# Nanobody substitutions against a DUF1904 protein

The target is a DUF1904 domain-containing protein from Bacteroidales.

Target sequence: MPFLRFHAVEKSRLDLVGERLISEIVRTLGCPRETVVIEAIDSSFISGHEQFQAYPFVKVEYFKRPLEQQNAVAKIIFECLKEIGYPESDVYFSFLEKDCYYENGEVIK

Starting nanobody, numbered sequentially along the chain: QVQLQESGGGLVQPGGSLTLSCAASGYTDSIKLMGWFRQAPGKENEGVAAIYIVGGVPTYADSVKGRFTISRDNAKDTVYLRMNSLKPEDTAIYYCASLVRVRGGGYRPDYWGQGTQVTVSS

Structure prediction before any mutation:
């Protein structure tokens, strides 16, 4: 159940690589295709001083995998973003905990 | 050391256009990103636009999207800001800056130019 949340990426550009992102992640993680969720987050950034938001950052949230798979997911995201015109990006991971995911009000096993 | 020099500011009527230039000199090989900032009277400094030296999608502040265009000429180490459909609220001192990466998708200014005044008034 990988959730990919893209910040500072135009939706129309992200759409160009959406199918490739899903396919590469499914191949890497061995998860069902339908469990891959990709979001383009429409955010406003508050900059009240000498700082400027200029490159994408992406939160990946899933049940923890071996570091080799984690590194592969991060590289897939970076290469896809670079191809659609974002030469720099940050990717960071947050891990779902056992017994912390509910489906229609019921904890999944 | 890097030195940045802006030019092209001036007085323009609402709806008018200006193009700002920023010439970079010195040790420019390490610069990956350049941008424009502005400071209106009594307001905080704000980012306007940024562009990668090599490739990449330009970034714009929401207040200038569709009206301003940032571009570059690598042969001249020069960055441009074409400003169209200018409004009185665009009145500010415009600064060119080189940008260094900060984690979390941001950049901060490293080297600043001296600034060029843009005044939009009837």
């Amino acid at each position: 159940m990988p959730f990919l949340r893209f910040h500072a990426v135009e939706k129309s550009r992200l759409d160009l690589v959406g199918e490739r992102l899903i396919s590469e992640i499914v191949r890497t993680l061995g998860c069902p295709r339908e469990t891959v969720v990709i979001e383009a987050i429409d955010s406003s950034f508050i900059s009240g001083h000498e700082q400027f938001q200029a490159y994408p950052f992406v939160k990946v949230e899933y049940f923890k995998r071996p570091l080799e798979q984690q590194n592969a997911v991060a590289k897939i995201i970076f290469e896809c973003l670079k191809e659609i015109g974002y030469p720099e990006s940050d990717v960071y991971f947050s891990f779902l905990e056992k017994d912390c995911y509910y489906e229609n009000g019921e904890v999944i096993k | 050391q890097v030195q940045l020099q802006e030019s092209g500011g001036g007085l323009v009527q609402p709806g008018g256009s200006l193009t700002l230039s920023c010439a970079a000199s010195g040790y420019t090989d390490s610069i990956k990103l350049m941008g424009w900032f502005r400071q209106a009277p009594g307001k905080e400094n704000e980012g306007v636009a940024a562009i990668y030296i090599v490739g990449g999608v330009p970034t714009y502040a929401d207040s200038v999207k569709g009206r301003f265009t940032i571009s570059r000429d690598n042969a001249k180490d020069t960055v441009y800001l074409r400003m169209n459909s200018l409004k009185p609220e665009d009145t500010a001192i415009y600064y060119c800056a080189s940008l260094v990466r900060v984690r979390g998708g941001g950049y901060r200014p490293d080297y600043w130019g001296q600034g060029t005044q843009v005044t939009v008034s009837s």

All structures and binding effects here are model predictions, and experiments might show something different.

## Step 1: R to K at position 101, R to N at position 108

These CDR3 substitutions leave predicted binding about the same. K101 keeps arginine's hydrogen bond to target Y55 and salt bridge to target D90, but only packs against target E88 instead of pairing with its charge. R108 grazes target E50, whereas N108 hydrogen-bonds to target Q51. Gains and losses may cancel, and the starting nanobody remains the template.

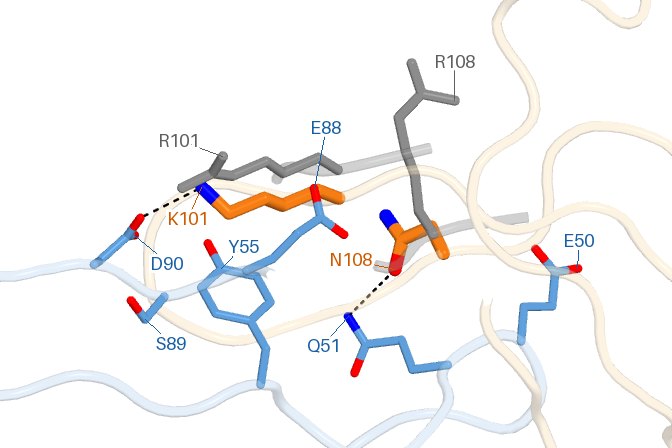
R to K at 101 and R to N at 108 near target Q51, Y55, E88 and D90, with old side chains gray, new ones orange and target residues blue. Here and below, any dashes link polar atoms that lie close in one sampled model; the description keeps to bonds found in a majority of the models.

## Step 2: G to D at position 56, V to I at 57, V to E at 102, Y to F at 107

The modelled interaction gets weaker, with no reliable pose. In the template, CDR2's V57 rests against target R13, G85 and Y86, and CDR3's Y107 hydrogen-bonds to target E88. Phenylalanine lacks the hydroxyl for that bond, and the new acids may be repelled by target E88 and D90. Any of the four substitutions could be responsible.

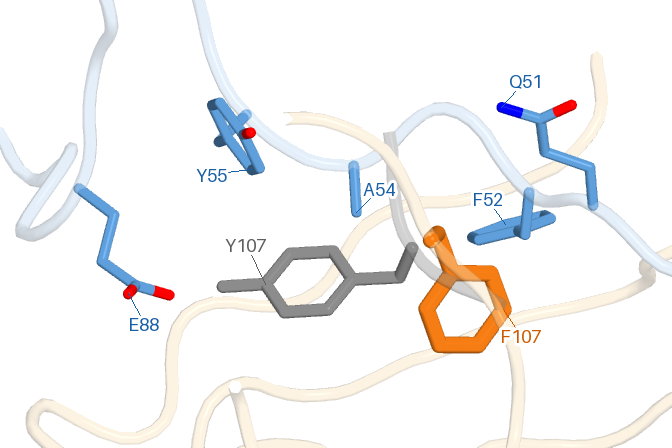
Y to F at 107, overlaid on the template's pose, near target F52, Y55 and E88.

## Step 3: G to Y at position 56, R to H at 101

This variant is predicted to bind worse, and its placement is uncertain. CDR2's G56 only brushes target G85 and P87. Histidine at 101, shorter than arginine and mostly uncharged, probably cannot maintain the salt bridges to target E88 and D90, though the bulky Y56 may also matter.

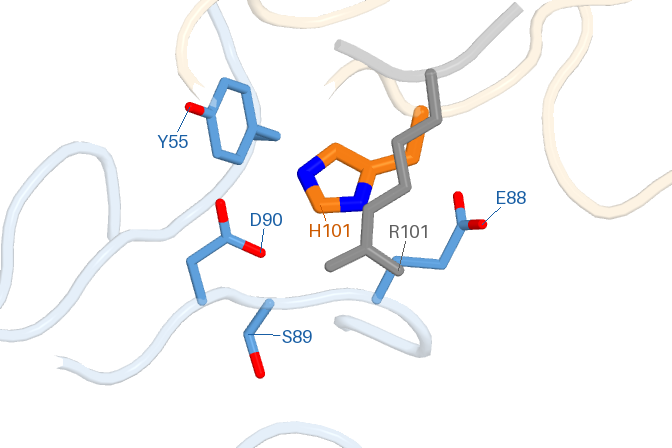
R to H at 101 beside target Y55, E88 and D90.

## Step 4: G to Q at position 56, R to K at 101

Computed binding is essentially unchanged. Q56 finds no lasting contact, while K101 packs against target Y55 and E88 and keeps the salt bridge to target D90. Position 56 thus appears not to require glycine, and lysine again seems an adequate stand-in at 101. Neither substitution is kept.

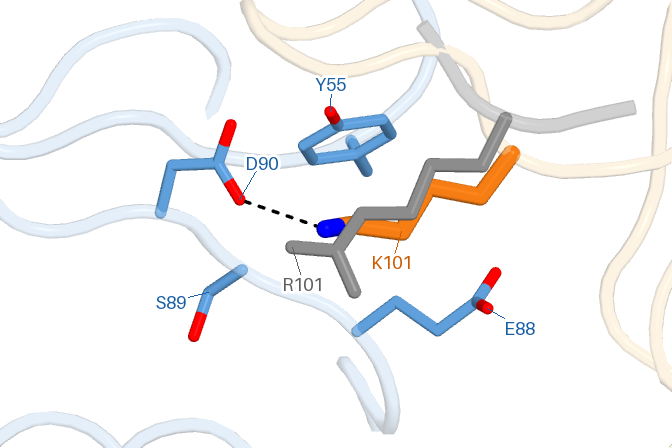
R to K at 101 beside target Y55, E88 and D90.

## Step 5: L to R at position 33, V to I at 102

The pair is predicted to bind better and becomes the template. In CDR1, L33 hardly reaches target A54, whereas the longer, polar R33 lies against target Q53 and hydrogen-bonds to its backbone. In CDR3, I102 retains valine's backbone hydrogen bond to target Y55, and neighboring R101 gains packing against target E88. The new contacts point toward R33, but its effect is not isolated.

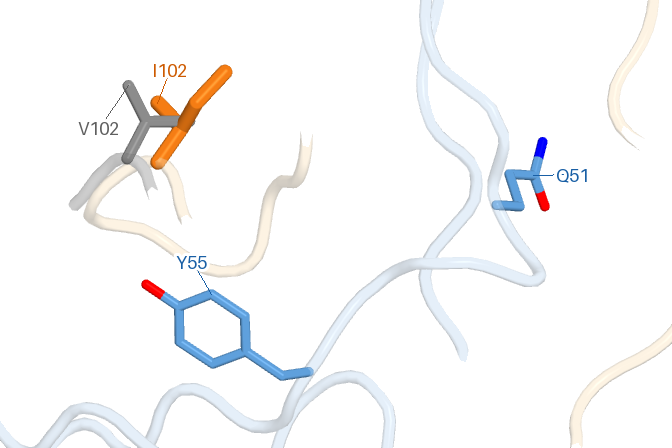
V to I at 102, with target Q51 and Y55.

## Step 6: A to V at position 50, Y to K at 107

The modelled interaction gets much weaker, and no dependable pose emerges. CDR2's small A50 sits against target F52, where valine may be crowded. Lysine at 107 could in principle pair with target E88, but it gives up the ring that lies against target Q53 and Y55.

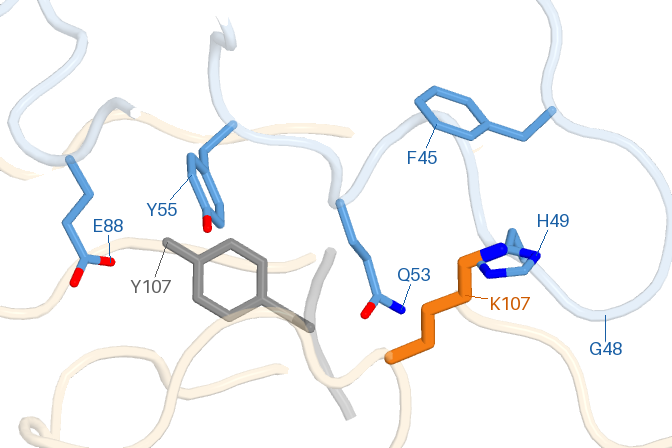
Y to K at 107, overlaid on the template's pose, near target Q53, Y55 and E88.

## Step 7: R to H at position 103, Y to F at 107

Together these CDR3 substitutions are computed to be strongly unfavorable, leaving the pose unresolved. R103 only skims target Y55 and D90, but its charge may complement that acidic patch. F107 again removes the hydroxyl that can bond to target E88. Either loss could contribute.

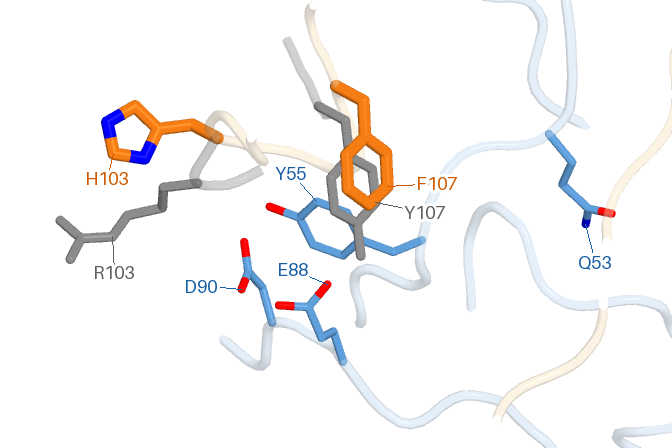
R to H at 103 and Y to F at 107 near target Y55, E88 and D90.

## Step 8: R to E at position 103, G to A at 106

The nanobody is predicted to bind far worse and has no convincing placement. Both original CDR3 residues touch the target only lightly, so lost contacts explain little. E103 would put a negative charge near target D90, a plausible penalty, while A106 may alter the loop's shape beside target Y55.

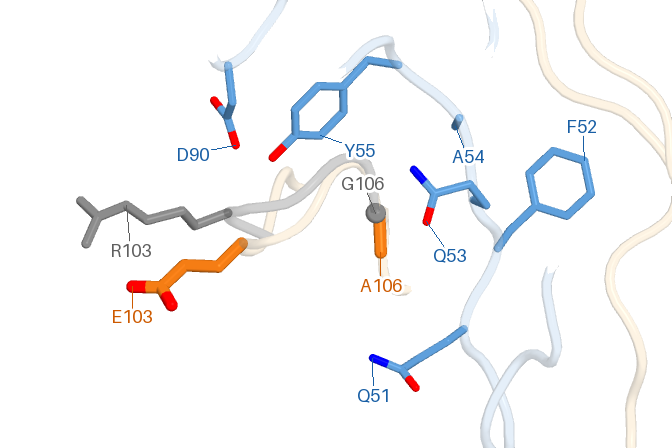
R to E at 103 and G to A at 106 near target Q53, Y55 and D90.

## Step 9: G to Y at position 56, I to M at 102

The modelled interaction weakens sharply, with no trustworthy pose. G56 makes marginal contact and I102 bonds to target Y55 through its backbone, so the template's contacts offer no clear explanation. Tyrosine at 56 has now appeared in two weaker variants, though never alone.

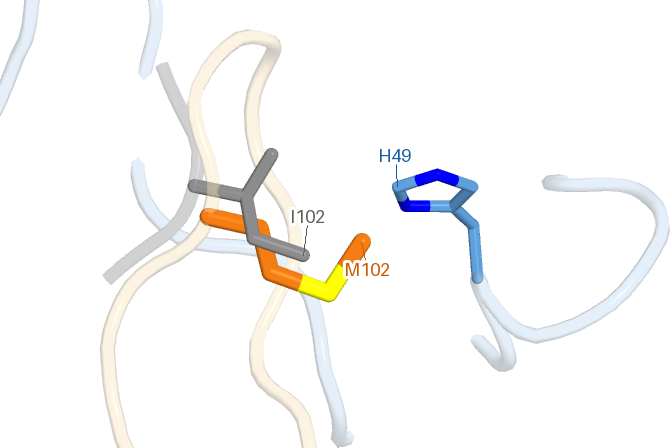
I to M at 102, with target H49.

## Step 10: G to L at position 104, G to Q at 105

Replacing these CDR3 glycines is computed to be highly unfavorable, and the pose becomes uncertain. Both hydrogen-bond through their backbones to target Y55, and G104 also to target D90. Added side chains probably obstruct this close approach or restrict the turn it requires.

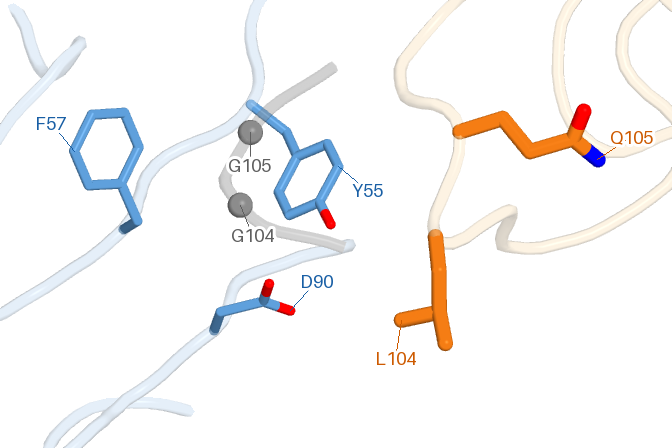
G to L at 104 and G to Q at 105, overlaid on the template's pose, near target Y55, F57 and D90.

## Step 11: A to L at position 50, Y to K at 52

This CDR2 variant is predicted to bind much worse, without a settled pose. Leucine, like valine earlier, may overfill the space between position 50 and target F52. Y52 packs against target P87 and E88, and a charged lysine may cover the nonpolar proline less well.

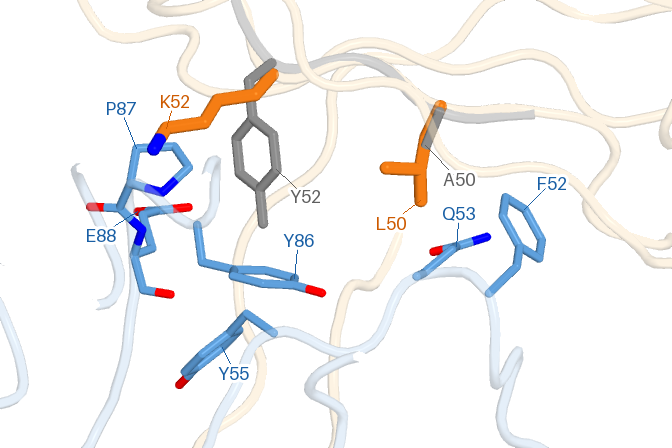
A to L at 50 and Y to K at 52, overlaid on the template's pose, near target F52, P87 and E88.

## Step 12: L to I at position 99

With this single CDR3 substitution, the modelled interaction gets weaker. L99 grazes target Q53, while I99 grazes target F52. Binder R33 loses its hydrogen bond to the target Q53 backbone, but framework F37 gains packing against target F52, and binder V57 against target G85. These mixed shifts do not clearly explain the decline, though isoleucine's branching near the backbone may reposition the loop.

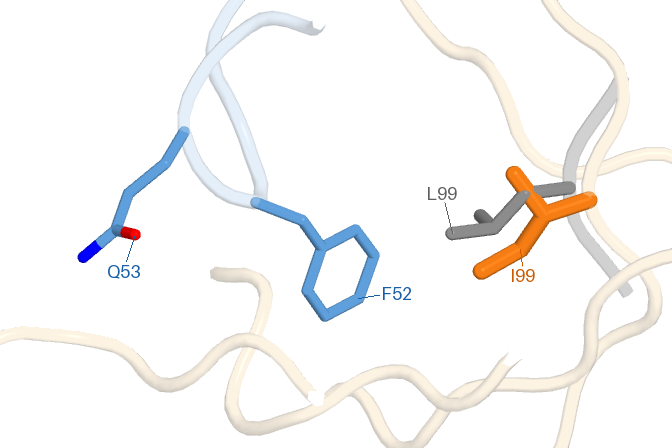
L to I at 99 beside target F52 and Q53.

## Step 13: R to I at position 33, R to V at 101, I to F at 102, Y to H at 107

The set is computed to be very unfavorable and yields no credible pose. Nonpolar I33 and V101 cannot reproduce the arginines' side-chain bonds to target Q53, Y55, E88 and D90, and the shorter H107 may not reach target E88. Their effects cannot be separated from each other or from that of F102.

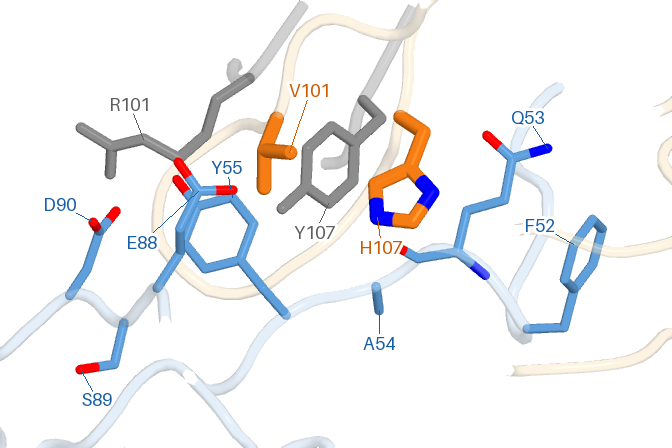
R to V at 101 and Y to H at 107, overlaid on the template's pose, near target Y55, E88 and D90.

## Step 14: Y to M at position 52

This CDR2 substitution is predicted to bind better and enters the template. M52 packs against target P87 and E88, as tyrosine does. Binder R33 trades its hydrogen bond to target Q53 for a salt bridge with target E88, and binder V57 regains packing against target G85 and Y86. The slimmer, flexible methionine probably lets these neighbors settle more closely.

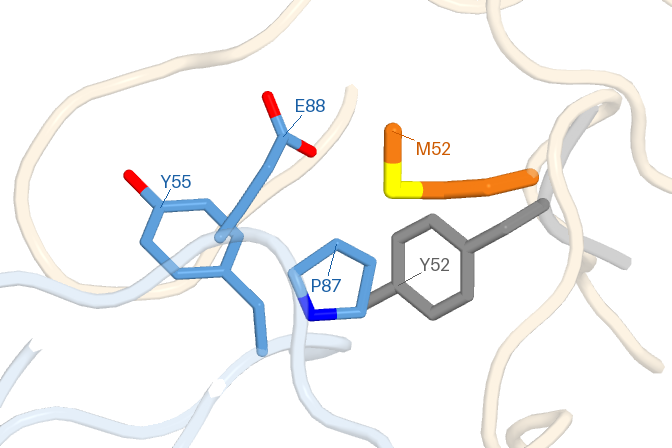
Y to M at 52 beside target Y55, P87 and E88.

## Step 15: V to W at position 57, Y to L at 107

The modelled interaction becomes far weaker, with no reliable placement. V57 fits against target R13, G85 and Y86 and forms a backbone hydrogen bond with that glycine, an arrangement tryptophan may be too large to preserve. L107 loses both the ring against target A54 and Y55 and the hydroxyl for target E88.

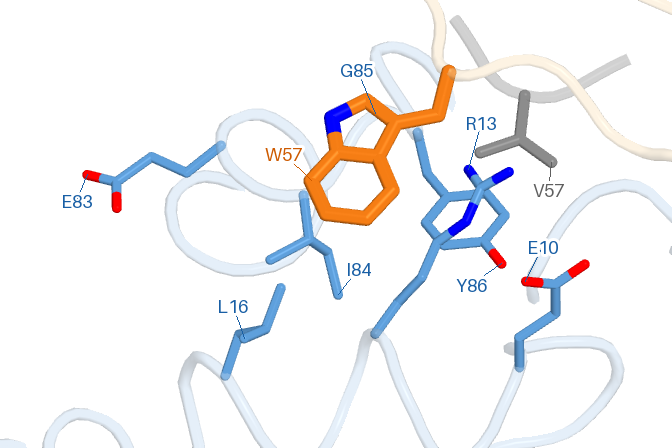
V to W at 57 near target R13, G85 and Y86.

## Step 16: R to K at position 103, Y to L at 107

This variant is predicted to bind far worse, and its pose is in doubt. K103 preserves the positive charge at a position only lightly touching target Y55 and D90. That makes the loss of Y107's ring and hydroxyl the likelier cause, although it is not tested alone.

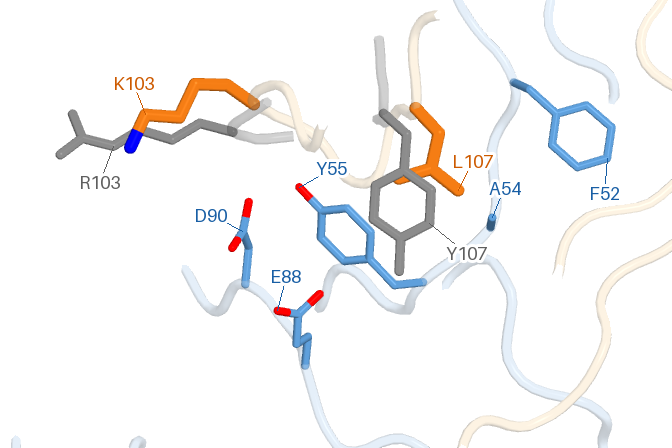
R to K at 103 and Y to L at 107 near target Y55, E88 and D90.

## Step 17: I to L at position 53, R to K at 101

The modelled interaction gets stronger, and both substitutions join the template. Neither residue at CDR2 position 53 holds a steady target contact. K101 keeps the bonds to target Y55 and D90 but loses the salt bridge to target E88 and a hydrogen bond to the target S89 backbone. Contacts do not explain the gain. Since K101 accompanies little change in earlier steps, L53 may help indirectly by shaping CDR2.

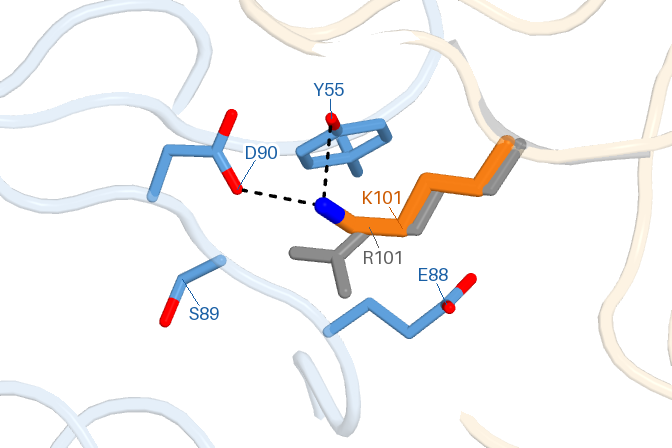
R to K at 101 beside target Y55, E88, S89 and D90.

## Step 18: M to L at position 52, V to T at 54, K to R at 101, G to L at 106

The combination is computed to be favorable and is carried forward. In CDR2, L52 keeps the packing against target P87 and E88, while position 54 still makes no lasting contact. In CDR3, R101 restores the bonds to target E88 and S89, and L106 packs against target Q53, which glycine only brushes. These gains may outweigh the backbone hydrogen bonds lost at binder I102 and G104, but no single substitution can take the credit.

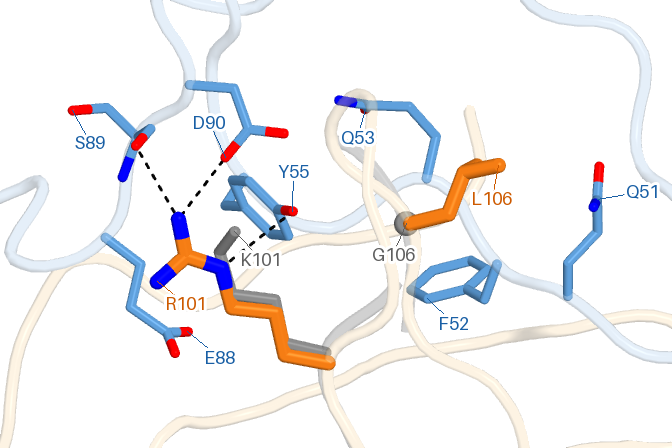
K to R at 101 and G to L at 106 near target Q53, Y55, E88, S89 and D90.

## What the predictions favor

The step 18 design is the best overall, with a confidently modelled interface, and is predicted to bind far better than the start. It differs by R33, L52, L53, T54, I102 and L106.

Final nanobody: QVQLQESGGGLVQPGGSLTLSCAASGYTDSIKRMGWFRQAPGKENEGVAAILLTGGVPTYADSVKGRFTISRDNAKDTVYLRMNSLKPEDTAIYYCASLVRIRGGLYRPDYWGQGTQVTVSS

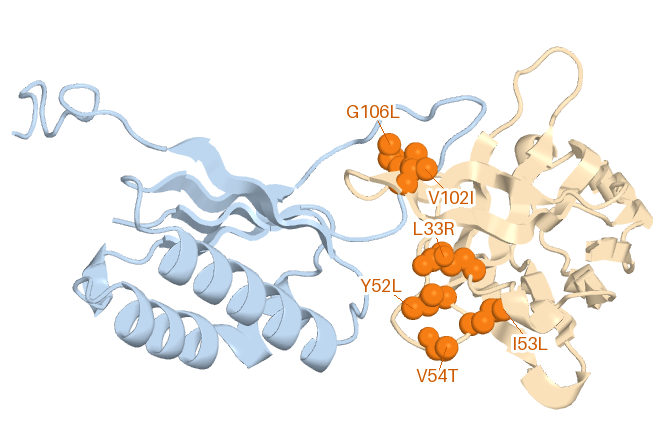
The final complex, with the target pale blue, the binder pale orange and side chains that differ from the start as orange spheres.

The predictions favor positive charge facing target E88 and D90, supplied by binder R33 and by arginine or lysine at 101. Along target residues 52 to 55, they favor glycines at binder 104 and 105 for close backbone bonding, and tyrosine at 107, which also hydrogen-bonds to target E88. Every variant replacing that tyrosine fares worse, though always with other substitutions present.

Modest nonpolar side chains suit the rest: binder A50 against target F52, methionine or leucine at 52 against target P87, and V57 against target R13, G85 and Y86. Binder 106 accommodates leucine against target Q53.

The predictions disfavor isoleucine at binder 99. Less certainly, because the evidence comes from combined substitutions, they argue against added bulk at 50, 57, 104 and 105, acids at 102 or 103, and losing the positive charge at 101.